Shaping a Minibinder for a Succinate-CoA Ligase Subunit

The surface our binder covers is an exposed beta strand, the loops beside it and the neighboring helices. It belongs to the beta subunit of GDP-forming succinate-CoA ligase from Nitrososphaerota, and the sequence may represent just one domain.

The target: MAVVGNGAGLVMSTLDMLVDAGGRAACFLDVGGGATAETVHEALSLIGRMDGVSGVLVNLYGGIVRTTVVAEALLRSSRDGSMTAPVYARLKGAESEKAREMLQGSEVSMFGTVEEAINAAVSGRKG

The starting minibinder, 87 residues long: DKELKKEIKELEKIFVKINPSAKKLFKEVKKQSPKDAQYILDNLKVLLREYLKGLKDVTAIFSIKDPKAKTDPKGYRVFSFNPNKPQ

The binder's first strand pairs with target residues 26 to 30, while its third helix and second strand rest on either side. Each candidate makes replacements in the current lead and is compared with it. All structures and outcomes here are computed, and none is measured.

How would you describe the impact of N43F with F62H on binding? Strongly negative, most likely. Binder Asn43, on the third helix, hydrogen-bonds to target Asp30, while Phe62, on the first strand, only grazes the target. Phenylalanine cannot make that bond, but the candidate has no reliable modelled pose, so the cause stays uncertain.

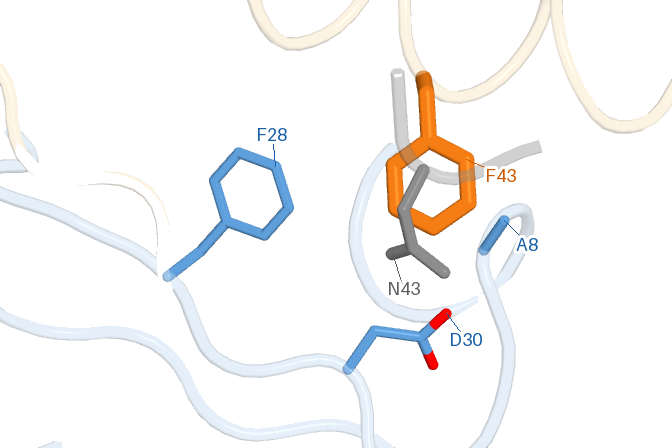
N43F beside target Ala8, Phe28 and Asp30, with the old side chain gray, the new one orange and target residues blue. Throughout, dashed lines are the polar contacts of just the one model drawn; the discussion ignores those that don't recur across predictions.

Is F62Y alone likely to make the binder stickier? No, likely less sticky. The faint contact with target Leu29 and Asp30 fades, and neighboring binder Ile61 loses its backbone hydrogen bond to Asp30. The added hydroxyl finds no lasting partner on the target.

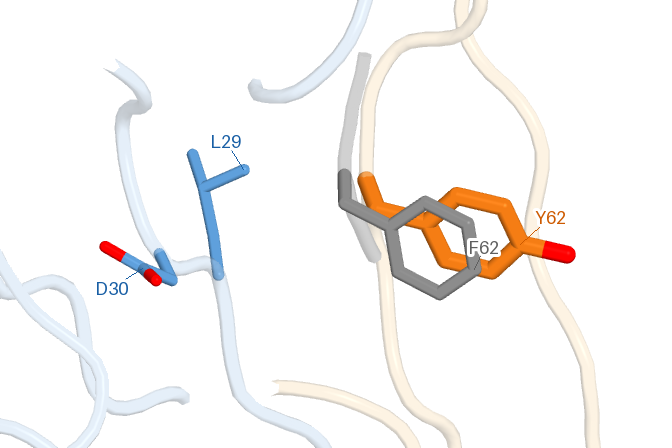
F62Y near target Leu29 and Asp30.

Are V46T and L47N together harmful or helpful to the complex? Very harmful, by prediction. Both helix positions still meet target Phe28, but Thr46 loses valine's contacts with target Ala8 and Met12. Polar groups probably suit this greasy patch poorly, though we cannot divide the blame.

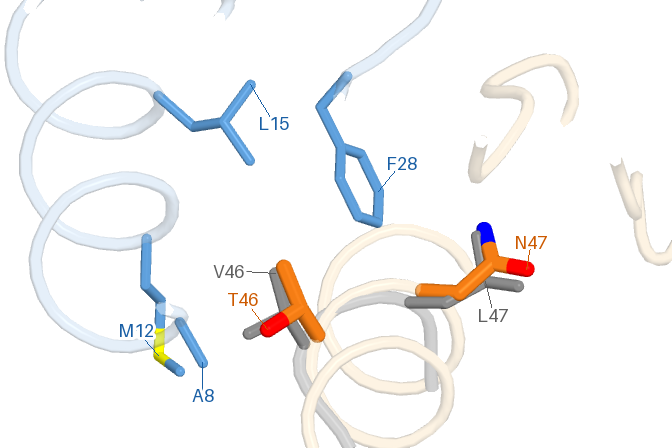
V46T and L47N with target Ala8, Met12, Leu15 and Phe28.

Does A60G make the binder bind better? No, it is predicted to bind worse. Binder Ala60 rests its methyl group against target Phe28, which glycine hardly reaches, and the Ile61 backbone bond to target Asp30 goes too. Glycine may also loosen the strand.

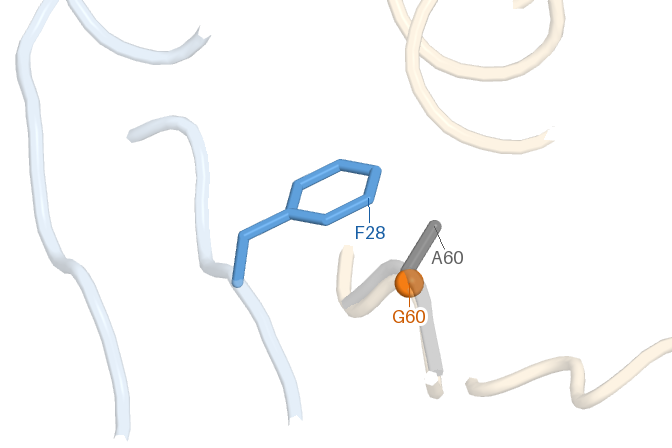
A60G against target Phe28.

What is the impact of K56V on binding? Negative, most likely. This loop position trades a glancing contact with target Val19 for equally faint ones with Arg24 and Ala25. Farther off, binder Ile61 loses its bond to target Asp30 and binder Val78 leaves target Thr39, hinting at a shifted fit.

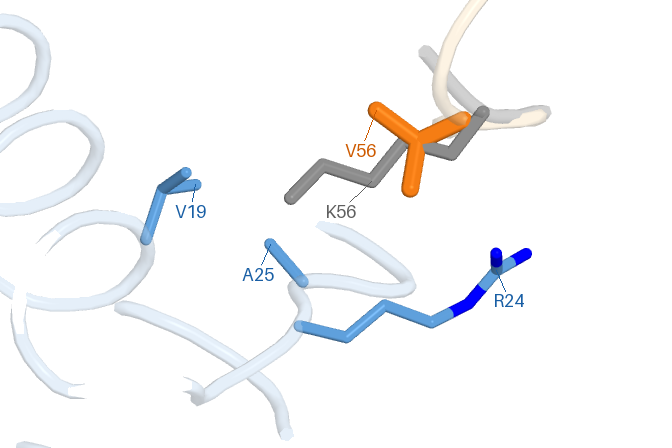
K56V near target Val19, Arg24 and Ala25.

Are N43Y and V78N likely to make the binder stickier? No, likely far less sticky. Binder Tyr43 keeps a hydrogen bond to target Asp30 and adds one to the Gly7 backbone. On the second strand, Asn78 bonds to the backbone of target Thr39 but loses valine's contact with Glu42. Binder Tyr39 also shifts its bond away from the Asp30 backbone. The new bonds may not repay the cost of burying polar groups.

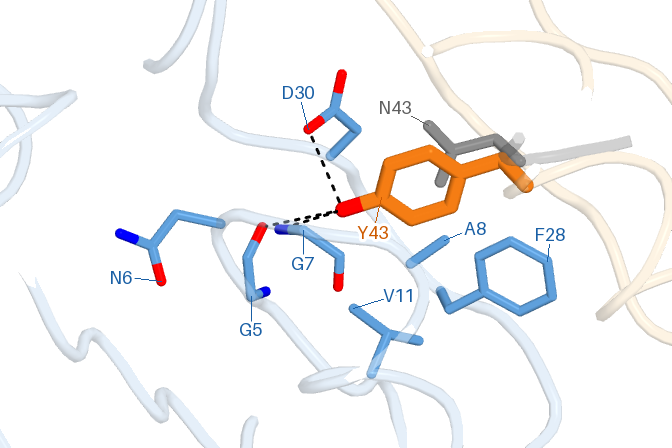
N43Y among target Gly7, Ala8, Val11, Phe28 and Asp30.

Is the pair I61V and V78I harmful or helpful? Neither; roughly neutral in the prediction. The shorter Val61 gives up target Cys27, Leu46, Ile47 and the Asp30 bond, while Ile78 keeps valine's partners. Binder Thr59 and Ser80 gain contacts with target Met50 and Leu46 respectively, perhaps compensating.

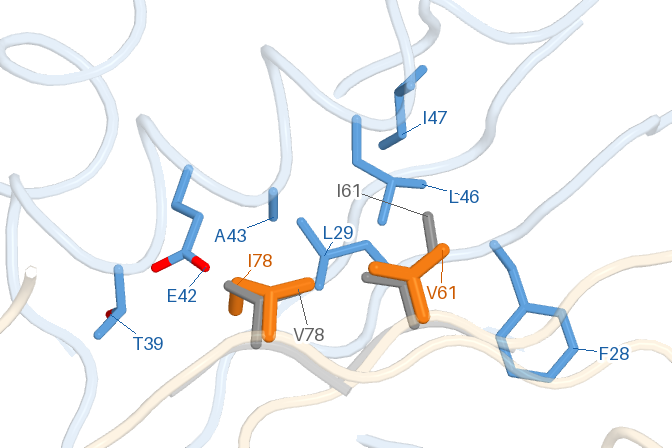
I61V and V78I with target Phe28, Leu29, Thr39, Glu42, Ala43, Leu46 and Ile47.

Does S80R make the binder bind better? No, predicted binding stays about the same. On the second strand, arginine leans on target Leu46, which serine only brushes, but its charge finds no partner on the target.

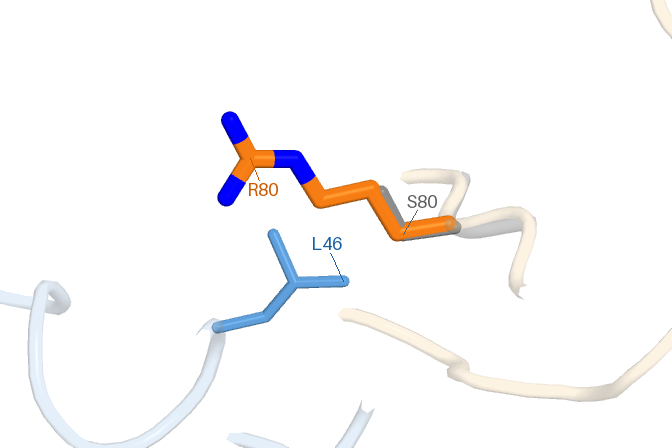
S80R beside target Leu46.

How would you describe the impact of T59K? Negative, most likely. Lysine preserves the backbone hydrogen bonds to target Ala26 and Phe28 but loses threonine's contact with Cys27. A compact, branched side chain probably suits this strand position better.

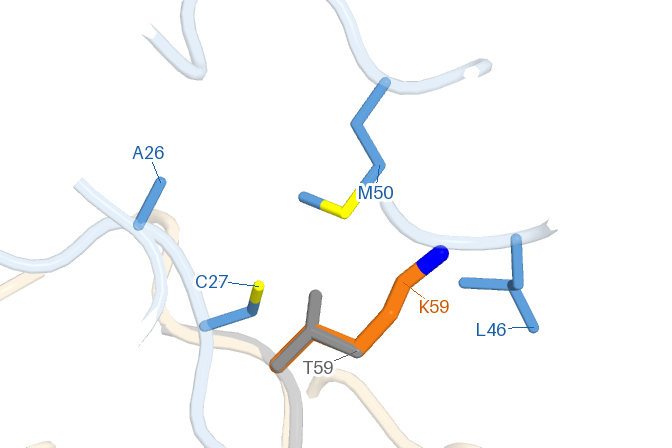
T59K near target Ala26, Cys27, Leu46 and Met50.

Are T59V and A60W likely to make the binder stickier? No, likely much less sticky. Val59 keeps threonine's contacts and adds target Met50. Trp60 gains no partner beyond target Phe28, and binder Ile61 loses its bond to Asp30. Crowding by tryptophan is plausible, but neither replacement is tested alone.

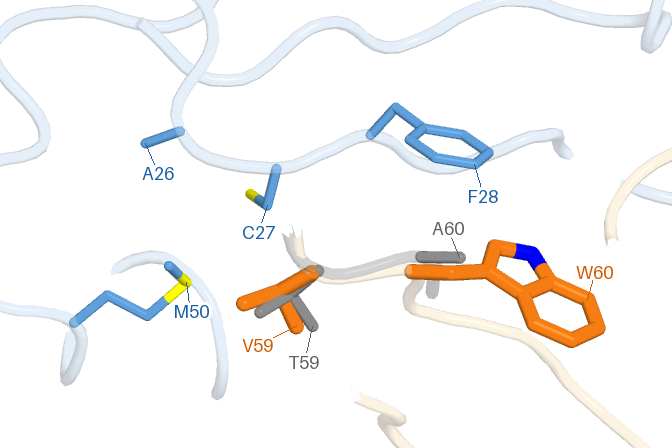
T59V and A60W with target Ala26, Cys27, Phe28 and Met50.

Is S63F harmful or helpful to the complex? Helpful, by prediction, and this candidate becomes the current lead. Serine, on the first strand, has no lasting contact with the target, whereas phenylalanine nestles among target Leu29, Val31, Gly34, Ala35, Thr39 and Val40. Filling this largely nonpolar pocket apparently outweighs losing binder Val78's contact with Thr39 and Ile61's bond to Asp30. That bond, missing from several weaker candidates, is thus dispensable here.

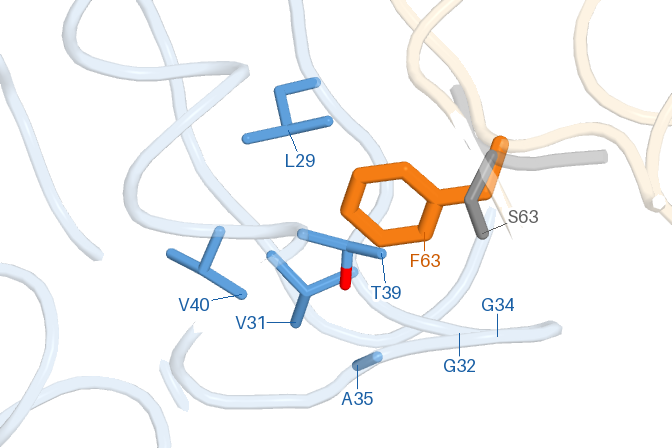
S63F among target Leu29, Val31, Gly34, Ala35, Thr39 and Val40.

With Phe63 carried forward, does I61W make the binder bind better? No, predicted binding stays about the same. Tryptophan keeps isoleucine's hydrophobic partners and spreads onto target Phe28 and Met50. The site seems to accept extra bulk without rewarding it.

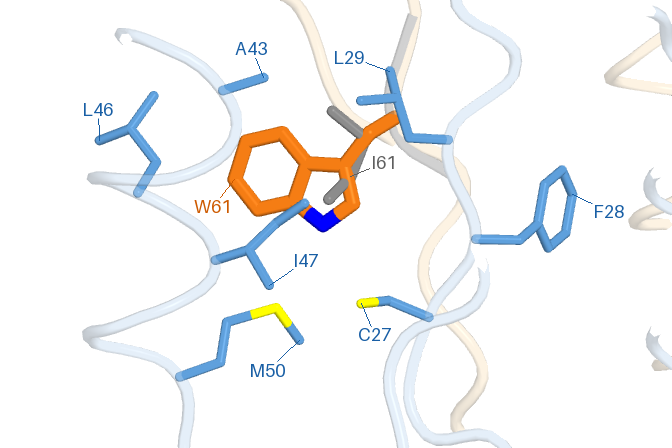
I61W with target Cys27, Phe28, Leu29, Leu46, Ile47 and Met50.

What impact do D42E and I61M have on binding? Negligible, most likely. Either acid at binder helix position 42 only skims target Ala8. Met61 exchanges target Cys27 for Ala43 and restores the backbone bond to Asp30, with no evident net benefit.

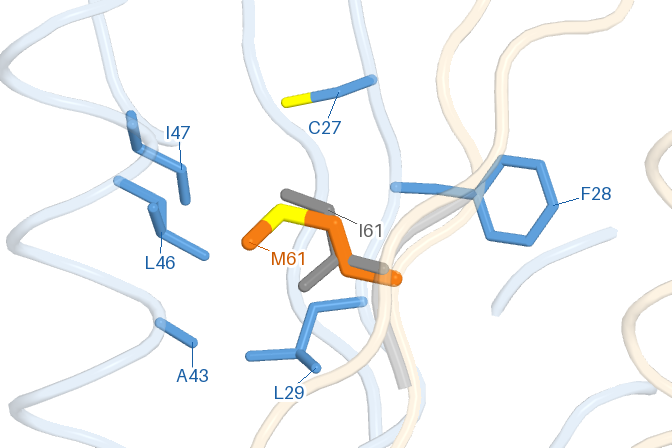
I61M with target Cys27, Phe28, Leu29, Ala43, Leu46 and Ile47.

Are K56R and S80H likely to make the binder stickier? No, likely unchanged. In the current lead, binder Lys56 lies against target Arg24, another positive charge; Arg56 sheds both the contact and the repulsion. His80 settles on target Leu46, much as arginine does there.

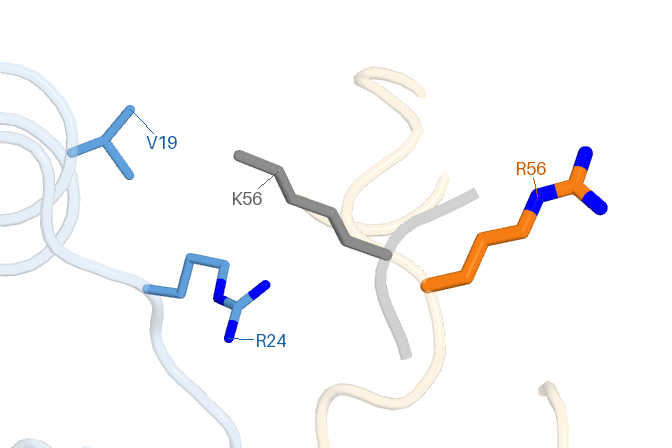
K56R near target Val19 and Arg24.

Is Y39N harmful or helpful to the complex? Harmful, by prediction. Binder Tyr39 reaches from the third helix to hydrogen-bond with the backbone of target Asp30 and lie against Gly32. Asparagine, apparently too short, loses both and only grazes Gly33.

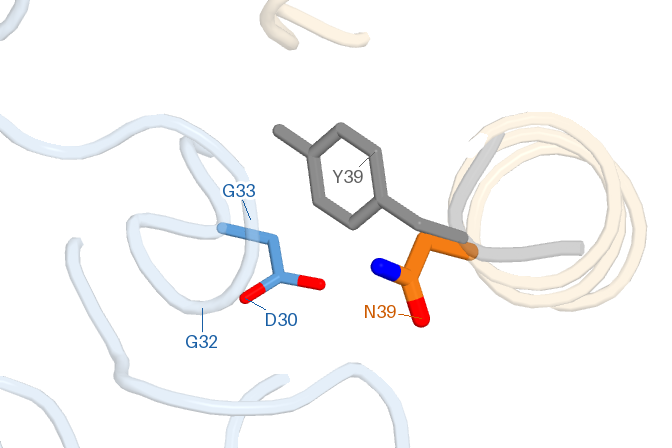
Y39N near target Asp30, Gly32 and Gly33.

Do Y39R and V78L make the binder bind better? No, it is predicted to bind worse. Arg39 reaches target Gly32 and Gly33 but, like asparagine, misses the Asp30 bond. Leu78 trades target Glu42 for Leu46. Binder Phe63 also slips from target Leu29 and Gly34, and binder Asp72 loses its bond to target Thr36, so several causes are possible.

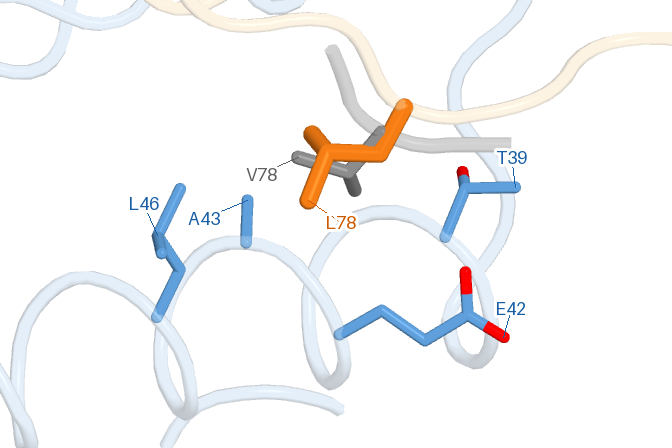
V78L with target Thr39, Glu42, Ala43 and Leu46.

How would you describe the impact of L55M with P83L? Positive, most likely, and this candidate becomes the current lead. Both replacements lie in loops. Met55 reaches target Val19, a hydrophobic contact that leucine does not hold, while position 83 stays clear of the target before and after. Methionine is the more obvious explanation, but an indirect effect of Leu83 remains possible.

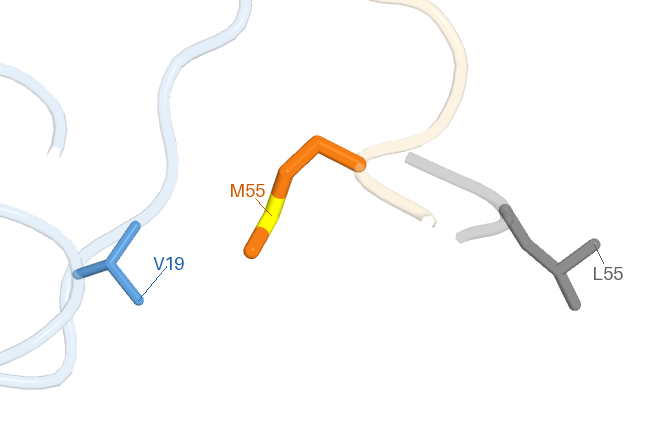
L55M beside target Val19, with the old binder superimposed on the new pose.

The best design overall carries L55M, S63F and P83L. It is predicted to bind far better than the start, with a confidently modelled interface.

Its sequence: DKELKKEIKELEKIFVKINPSAKKLFKEVKKQSPKDAQYILDNLKVLLREYLKGMKDVTAIFFIKDPKAKTDPKGYRVFSFNLNKPQ

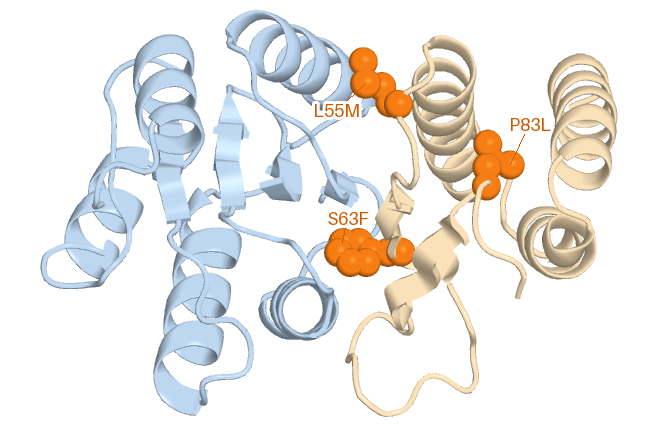
The final complex, with the target pale blue, the binder pale orange and side chains that differ from the start as orange spheres.

So what does this target want? The predictions favor a binder strand paired with the backbone of target Ala26 and Phe28, carrying a compact residue at 59, alanine at 60, a hydrophobic residue of adaptable size at 61, and phenylalanine at 63 to fill the pocket near target Val31. They also favor keeping binder Phe62 and Lys56.

On the binder's helix, they favor Tyr39 and Asn43 bonding to target Asp30, and nonpolar Val46 and Leu47 covering target Phe28. Binder Arg49 and Lys53 form salt bridges with target Asp16, though no candidate tests them. Binder Met55 and a branched nonpolar residue at 78 appear to suit the edges.

The predictions argue against glycine at binder position 60, lysine at 59, valine at 56 and giving up the tyrosine at 39. Less certainly, since these come in pairs, they discourage aromatic rings at 43 or 60 and polar residues at 46, 47 or 78. Extra contacts alone do not reliably raise predicted affinity; the clearest gain comes from filling a vacant, largely nonpolar pocket.